A tryptophan in a surface loop is the landmark of this site on ribosomal RNA large subunit methyltransferase H from Alphaproteobacteria. Beside it, helices present a hydrophobic patch bordered by charged side chains.

Target sequence: MRLVVAAIGRAKNAPEAALVDDYAARIRAAGRAVGFSDFAIIESEAPKGLDGPARRTRESALLAAAIPDRARRIVLDERGKPLASADFAALLGRWRDQGAPAAAFLIGGADGHDPSLREKADLVLSFGPATWPHMLVRAMLCEQIYRAMTILSGHPYHRG

The starting design is a 64-residue minibinder: MESAEELFRRLLRLASSESVRFLIRDIYEEYQKHPDDPEREEQYRQLFRLMLSALEENARRRRQ

The binder lays its second and third helices across the site, with V20, M51, A54 and L55 gathered around that tryptophan, the target's W132. All structures and binding outcomes here are computational predictions, and none has been measured. Each trial modifies the baseline, meaning the best design up to that point.

## Trial 1: R40M

R40M ranks far worse than the starting design. In helix 3, the binder's R40 hydrogen-bonds to target Y146 and lies against target R26 despite their like charges. Methionine removes that repulsion, but the variant cannot be placed reliably, suggesting that the polar tip of the arginine does useful work here.

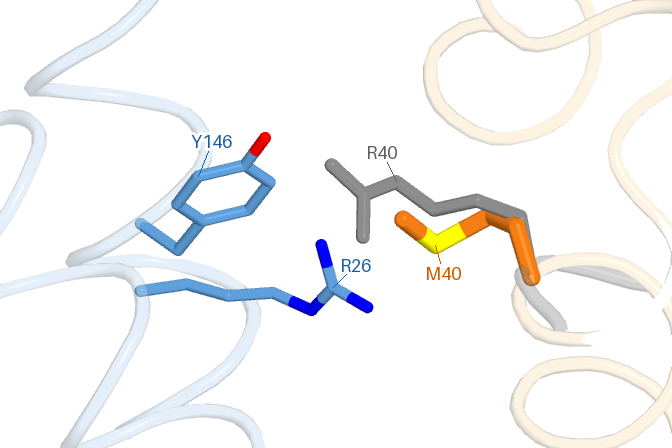
R40M overlaid on the baseline pose near target R26 and Y146, with the old side chain gray, the new one orange and target residues blue. Each close-up shows one of several predicted models, with close polar atoms joined by dashes; the text follows the consensus of the predictions, so the two can differ.

## Trial 2: M51V

With M51V, the modelled interface deteriorates. The binder's M51 reaches from helix 3 to target W132, L136 and M140, whereas the valine variant has no dependable pose. A short, branched side chain probably cannot span this patch as flexible methionine does.

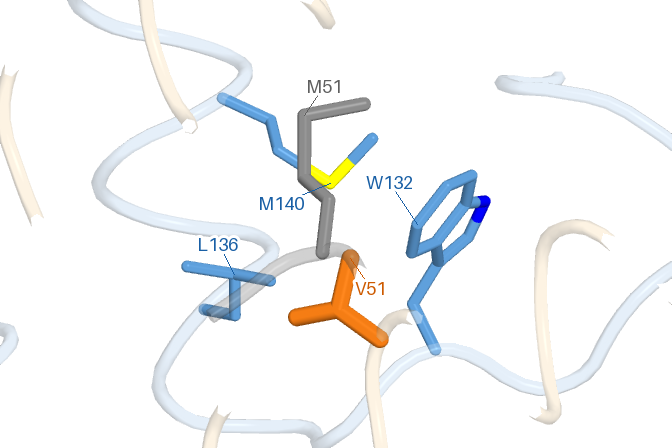
M51V with target W132, L136 and M140.

## Trial 3: V20Y/Q46R

V20Y/Q46R comes out far behind in the prediction. The binder's V20, in helix 2, normally nestles against target G128 and W132, while its Q46 rests on target L19. No convincing complex emerges. Tyrosine may crowd the loop, or arginine may be a poor neighbour for leucine; the pair does not separate these possibilities.

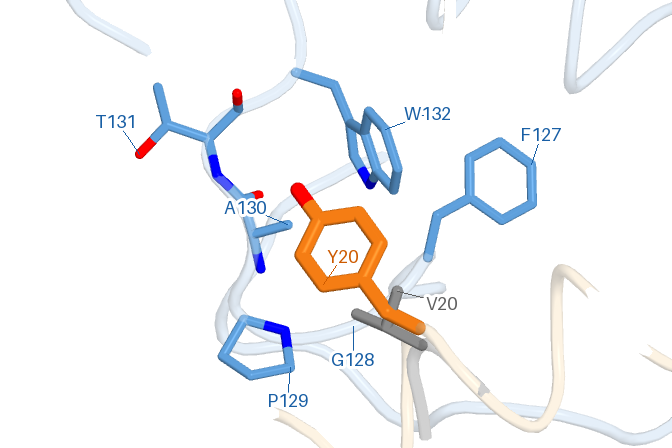
V20Y overlaid on the baseline pose beside target residues F127 through W132.

## Trial 4: Q43H

Q43H ranks far better and becomes the baseline. In helix 3, the binder's glutamine only leans on target Y23. Histidine instead packs against target L19 and D22 and hydrogen-bonds to target D22 and R26. Its ring can both donate and accept hydrogen bonds, which plausibly suits these oppositely charged partners.

Helix 2 also readjusts. Binder F22 picks up target P82 and L83, and binder D26 picks up target A84, while a few contacts lapse, including that of binder S19 with target P82.

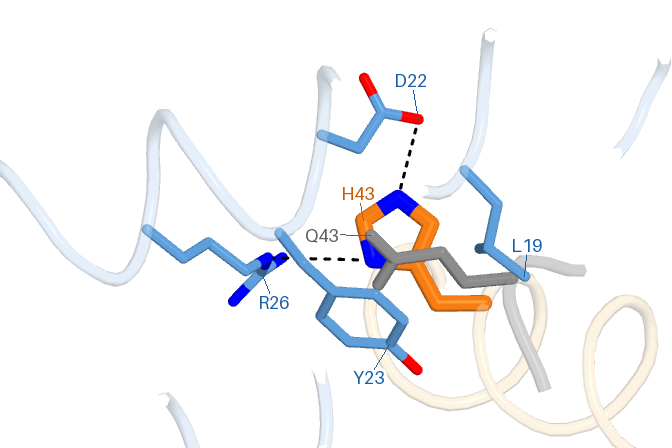
Q43H among target L19, D22, Y23 and R26.

## Trial 5: Q46Y/M51F

Q46Y/M51F is far inferior by the score. Aromatic rings replace the binder side chains that cover target L19 and the W132/L136/M140 patch, and the binding mode becomes uncertain. Taken with M51V, this hints that position 51 needs the right shape as well as hydrophobicity, although Q46Y could be responsible.

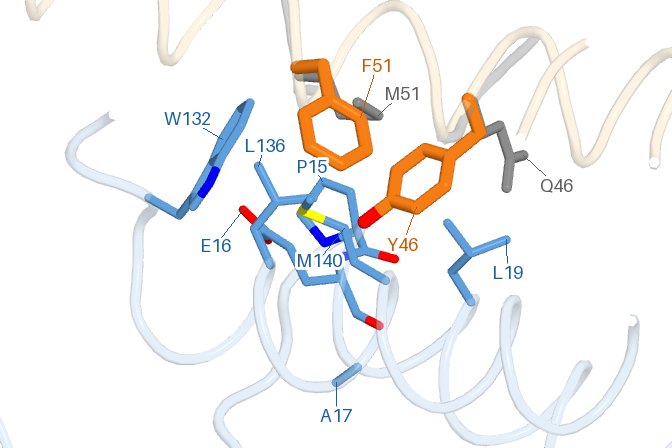
Q46Y/M51F overlaid on the baseline pose near target L19, W132, L136 and M140.

## Trial 6: D26R/L55S

The modelled interface deteriorates sharply with D26R/L55S. The binder's D26 hydrogen-bonds to both the side chain and backbone of target S85 and forms a salt bridge with target R147, while binder L55 covers target W132. The variant has no trustworthy pose. Arginine would bring like charges together and serine would uncover the tryptophan, so either could do harm.

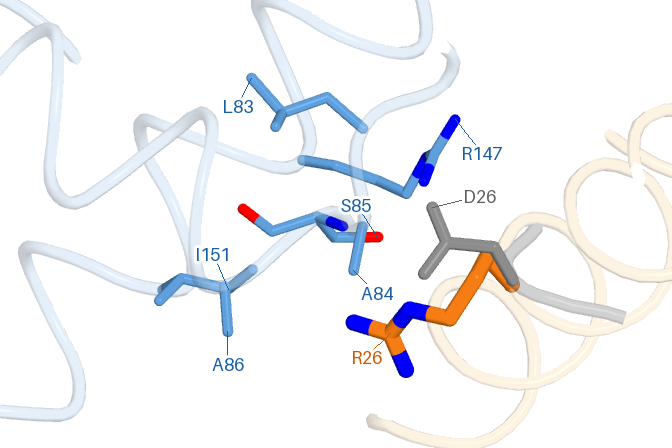
D26R overlaid on the baseline pose near target A84, S85 and R147.

## Trial 7: Y44W/L55A

Y44W/L55A ranks far below the baseline. The binder's Y44 packs against target E143 and hydrogen-bonds to it. Tryptophan is bulkier and lacks the hydroxyl, while alanine at 55 offers target W132 little surface. The prediction cannot settle on an arrangement, and both substitutions remain suspects.

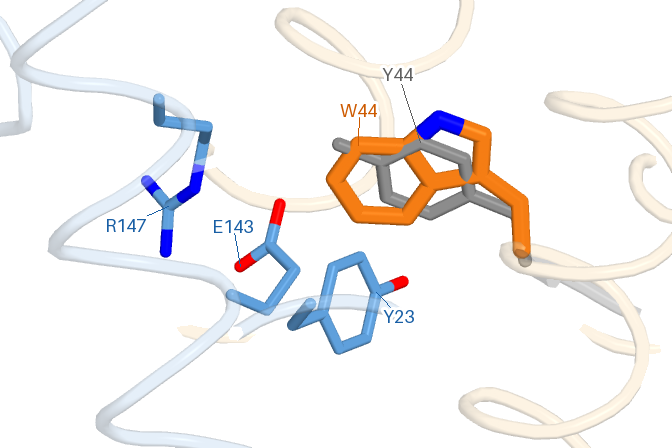
Y44W overlaid on the baseline pose with target Y23, E143 and R147.

## Trial 8: E30S/N58F

E30S/N58F falls far behind in the prediction. The binder's E30 lies against target R147, and serine there makes hydrogen bonds to target E143 and R147. At 58, however, asparagine's packing and backbone hydrogen bond with target T131 give way to a phenylalanine with no persistent contact. That loss, or the removal of negative charge beside R147, may outweigh the new bonds.

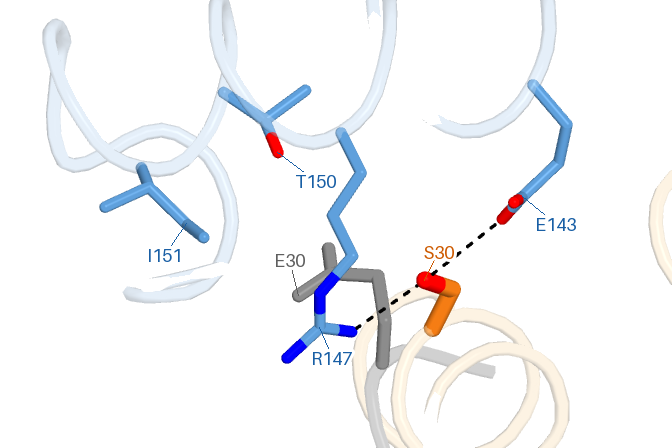
E30S with target E143, R147, T150 and I151.

## Trial 9: V20A/L50A

V20A/L50A ranks much worse. Binder position 20 loses its hold on target G128 and W132. Position 50, where leucine packs against target P15, E16 and L136, now just grazes target P133. The binder shifts, and its S17 and F22 lose loop contacts too, as though the two larger side chains together had kept it seated.

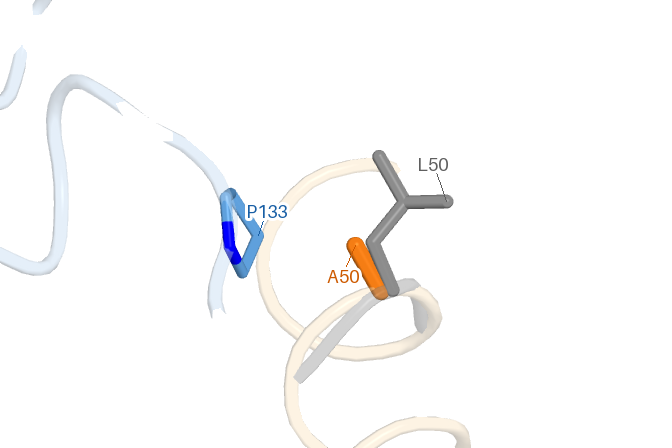
L50A near target P133, with the baseline binder overlaid on the variant's pose.

## Trial 10: L47N/L55Q

By the score, L47N/L55Q is greatly inferior. The binder's L47 sits between target L19 and E143, and its L55 lies on target W132. With amides at both positions, no reliable complex is found. Burying polar groups against largely nonpolar surface is probably costly, though neither substitution is tested alone.

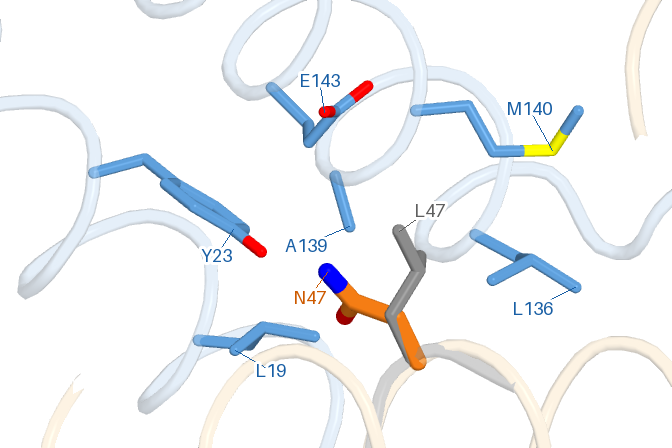
L47N overlaid on the baseline pose near target L19, L136, M140 and E143.

## Trial 11: D26E/L50R

D26E/L50R makes the modelled interface much worse. The binder's glutamate keeps the hydrogen bonds to target S85, but loses target A84 and trades the salt bridge with target R147 for a backbone hydrogen bond. Arginine at 50 still touches target P15 and L136, though no longer E16, and binder F22 leaves target P82 and L83. A charge on the hydrophobic patch is a plausible liability, as is the longer acid.

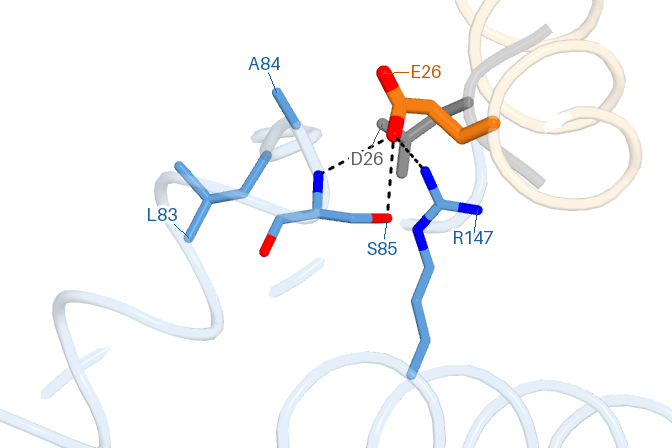
D26E with target L83, A84, S85 and R147.

## Trial 12: H43N

H43N comes out behind in the prediction. The binder's asparagine packs against target L19 and Y23 but lacks histidine's hydrogen bonds to target D22 and R26. The helix 2 contacts gained with Q43H also disappear. In this background, a new salt bridge from binder D37 to target R26 apparently does not compensate.

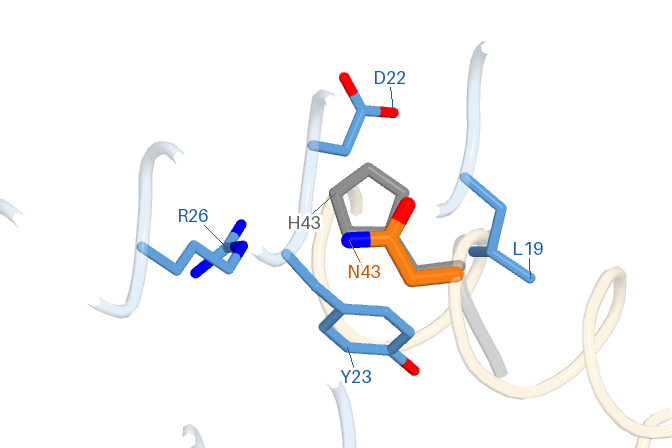
H43N among target L19, D22, Y23 and R26.

## Trial 13: N58D

N58D ranks worse. The binder's aspartate keeps the packing and backbone hydrogen bond with target T131 and adds a bond to the threonine's side chain. These contacts do not explain the decline.

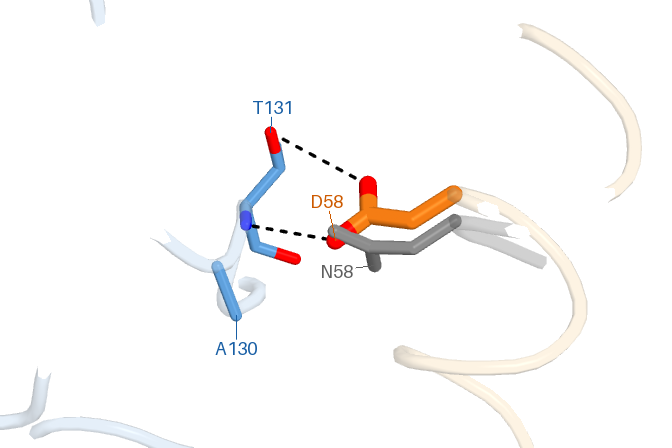
N58D beside target A130 and T131.

## Trial 14: I27M/D37E

With I27M/D37E, the modelled interface improves, and both substitutions enter the baseline. In helix 2, the binder's I27 only brushes target E143 and R147, whereas methionine reaches target M140. In the binder's loop, D37 has no lasting partner, but glutamate packs against target Y146 and forms a salt bridge with target R147. Extra reach may help at either position, and the credit cannot be divided.

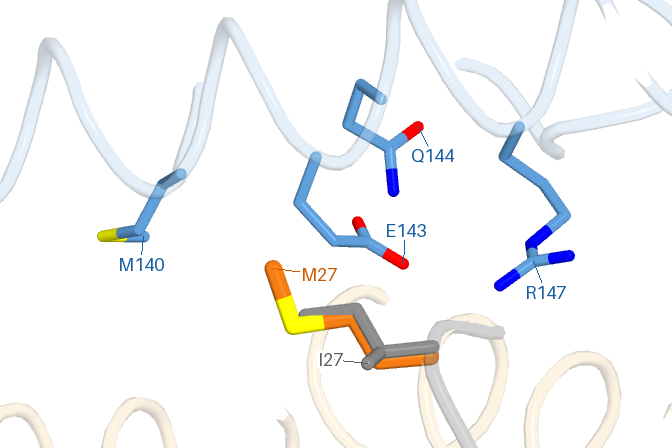
I27M with target M140, E143, Q144 and R147.

## Trial 15: L50D

L50D is far inferior by the score. The binder adopts a different pose, in which position 50 abandons target P15, E16 and L136 and touches P133. Aspartate would put a negative charge beside E16 and remove nonpolar cover. This single substitution supports the idea that losing leucine also hurt in the alanine and arginine pairs.

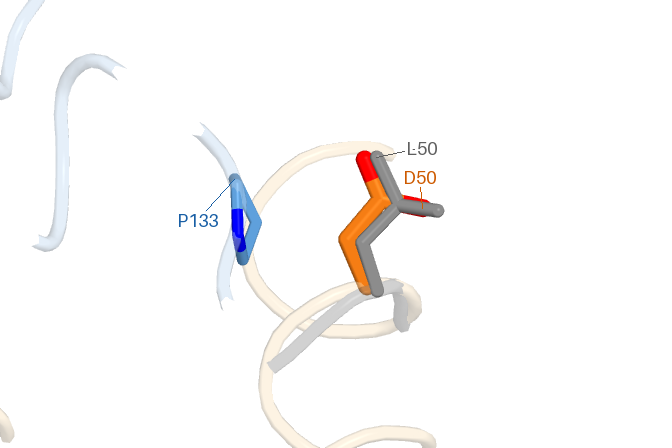
L50D near target P133, with the baseline binder overlaid on the variant's pose.

## Trial 16: L55I/N58H

L55I/N58H ranks about level with the baseline, which is retained. The binder's isoleucine still packs against target W132, and histidine stays on target T131 without the backbone hydrogen bond. Binder V20 moves from target G128 to P129, and binder L23 gains target M140. In this pairing, a similarly sized hydrophobe at 55 seems adequate and the bond at 58 dispensable.

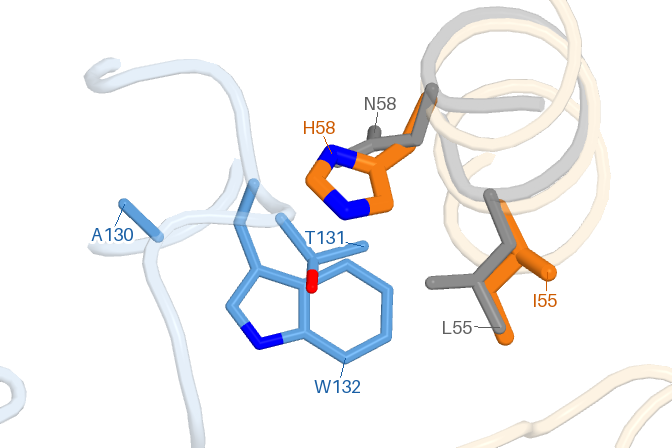
L55I/N58H with target A130, T131 and W132.

## Trial 17: H43N/N58D

H43N/N58D comes out ahead in the prediction and becomes the baseline. The binder's N43 keeps the hydrogen bond to target D22 but gives up histidine's packing against target L19, Y23 and R26. Binder D58 bonds to the side chain of target T131 in place of its backbone, and binder M27 loses target M140.

Each substitution ranked worse alone, before I27M/D37E was present. Asparagine now reaches target D22, as it did not then, but the contacts do not really account for the reversal. It may reflect the pairing, the new background or variability in the prediction.

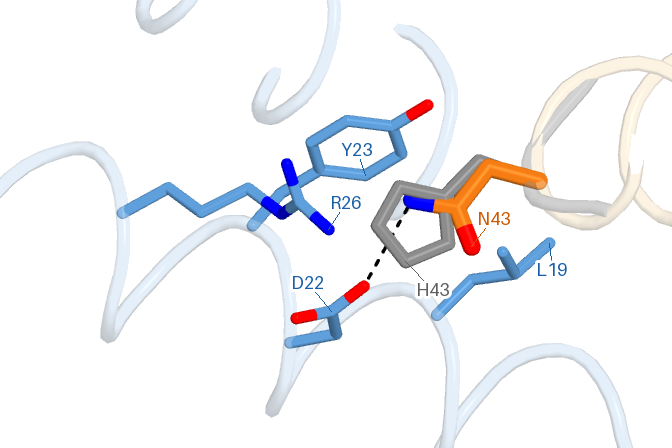
H43N among target L19, D22, Y23 and R26.

## What this target wants

The best design overall carries I27M/D37E/Q43N/N58D relative to the start. It ranks far better than the starting design, and its interface is predicted with confidence.

Final sequence: MESAEELFRRLLRLASSESVRFLIRDMYEEYQKHPDEPEREENYRQLFRLMLSALEEDARRRRQ

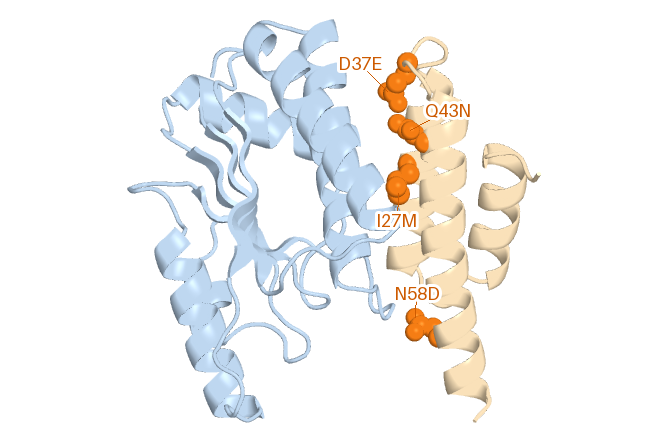
The final complex, with the target pale blue, the binder pale orange and side chains that differ from the start as orange spheres.

The predictions favor a closely fitted aliphatic core on the binder: V20, M51 and leucine or isoleucine at 55 around target W132, L47 against target L19, and L50 against target P15 and L136. The evidence is most direct for M51 and L50, since the other positions change only in pairs.

Around that core, they favor well-placed polar groups: binder D26 at target S85, Y44 at target E143, E30 and E37 near target R147, and a small polar partner for target T131 at 58. Position 43 does best when it hydrogen-bonds to target D22, through histidine or, in the final background, asparagine. Arginine is preferred to methionine at 40, although it has no evident target contact in the final model.

The predictions argue against shrinking the core side chains, making them polar or charged, or reversing the charge at binder position 26. Every variant introducing phenylalanine, tyrosine or tryptophan also ranks far worse, though always with a second substitution. At positions 43 and 58, a substitution is best judged in the sequence that will carry it.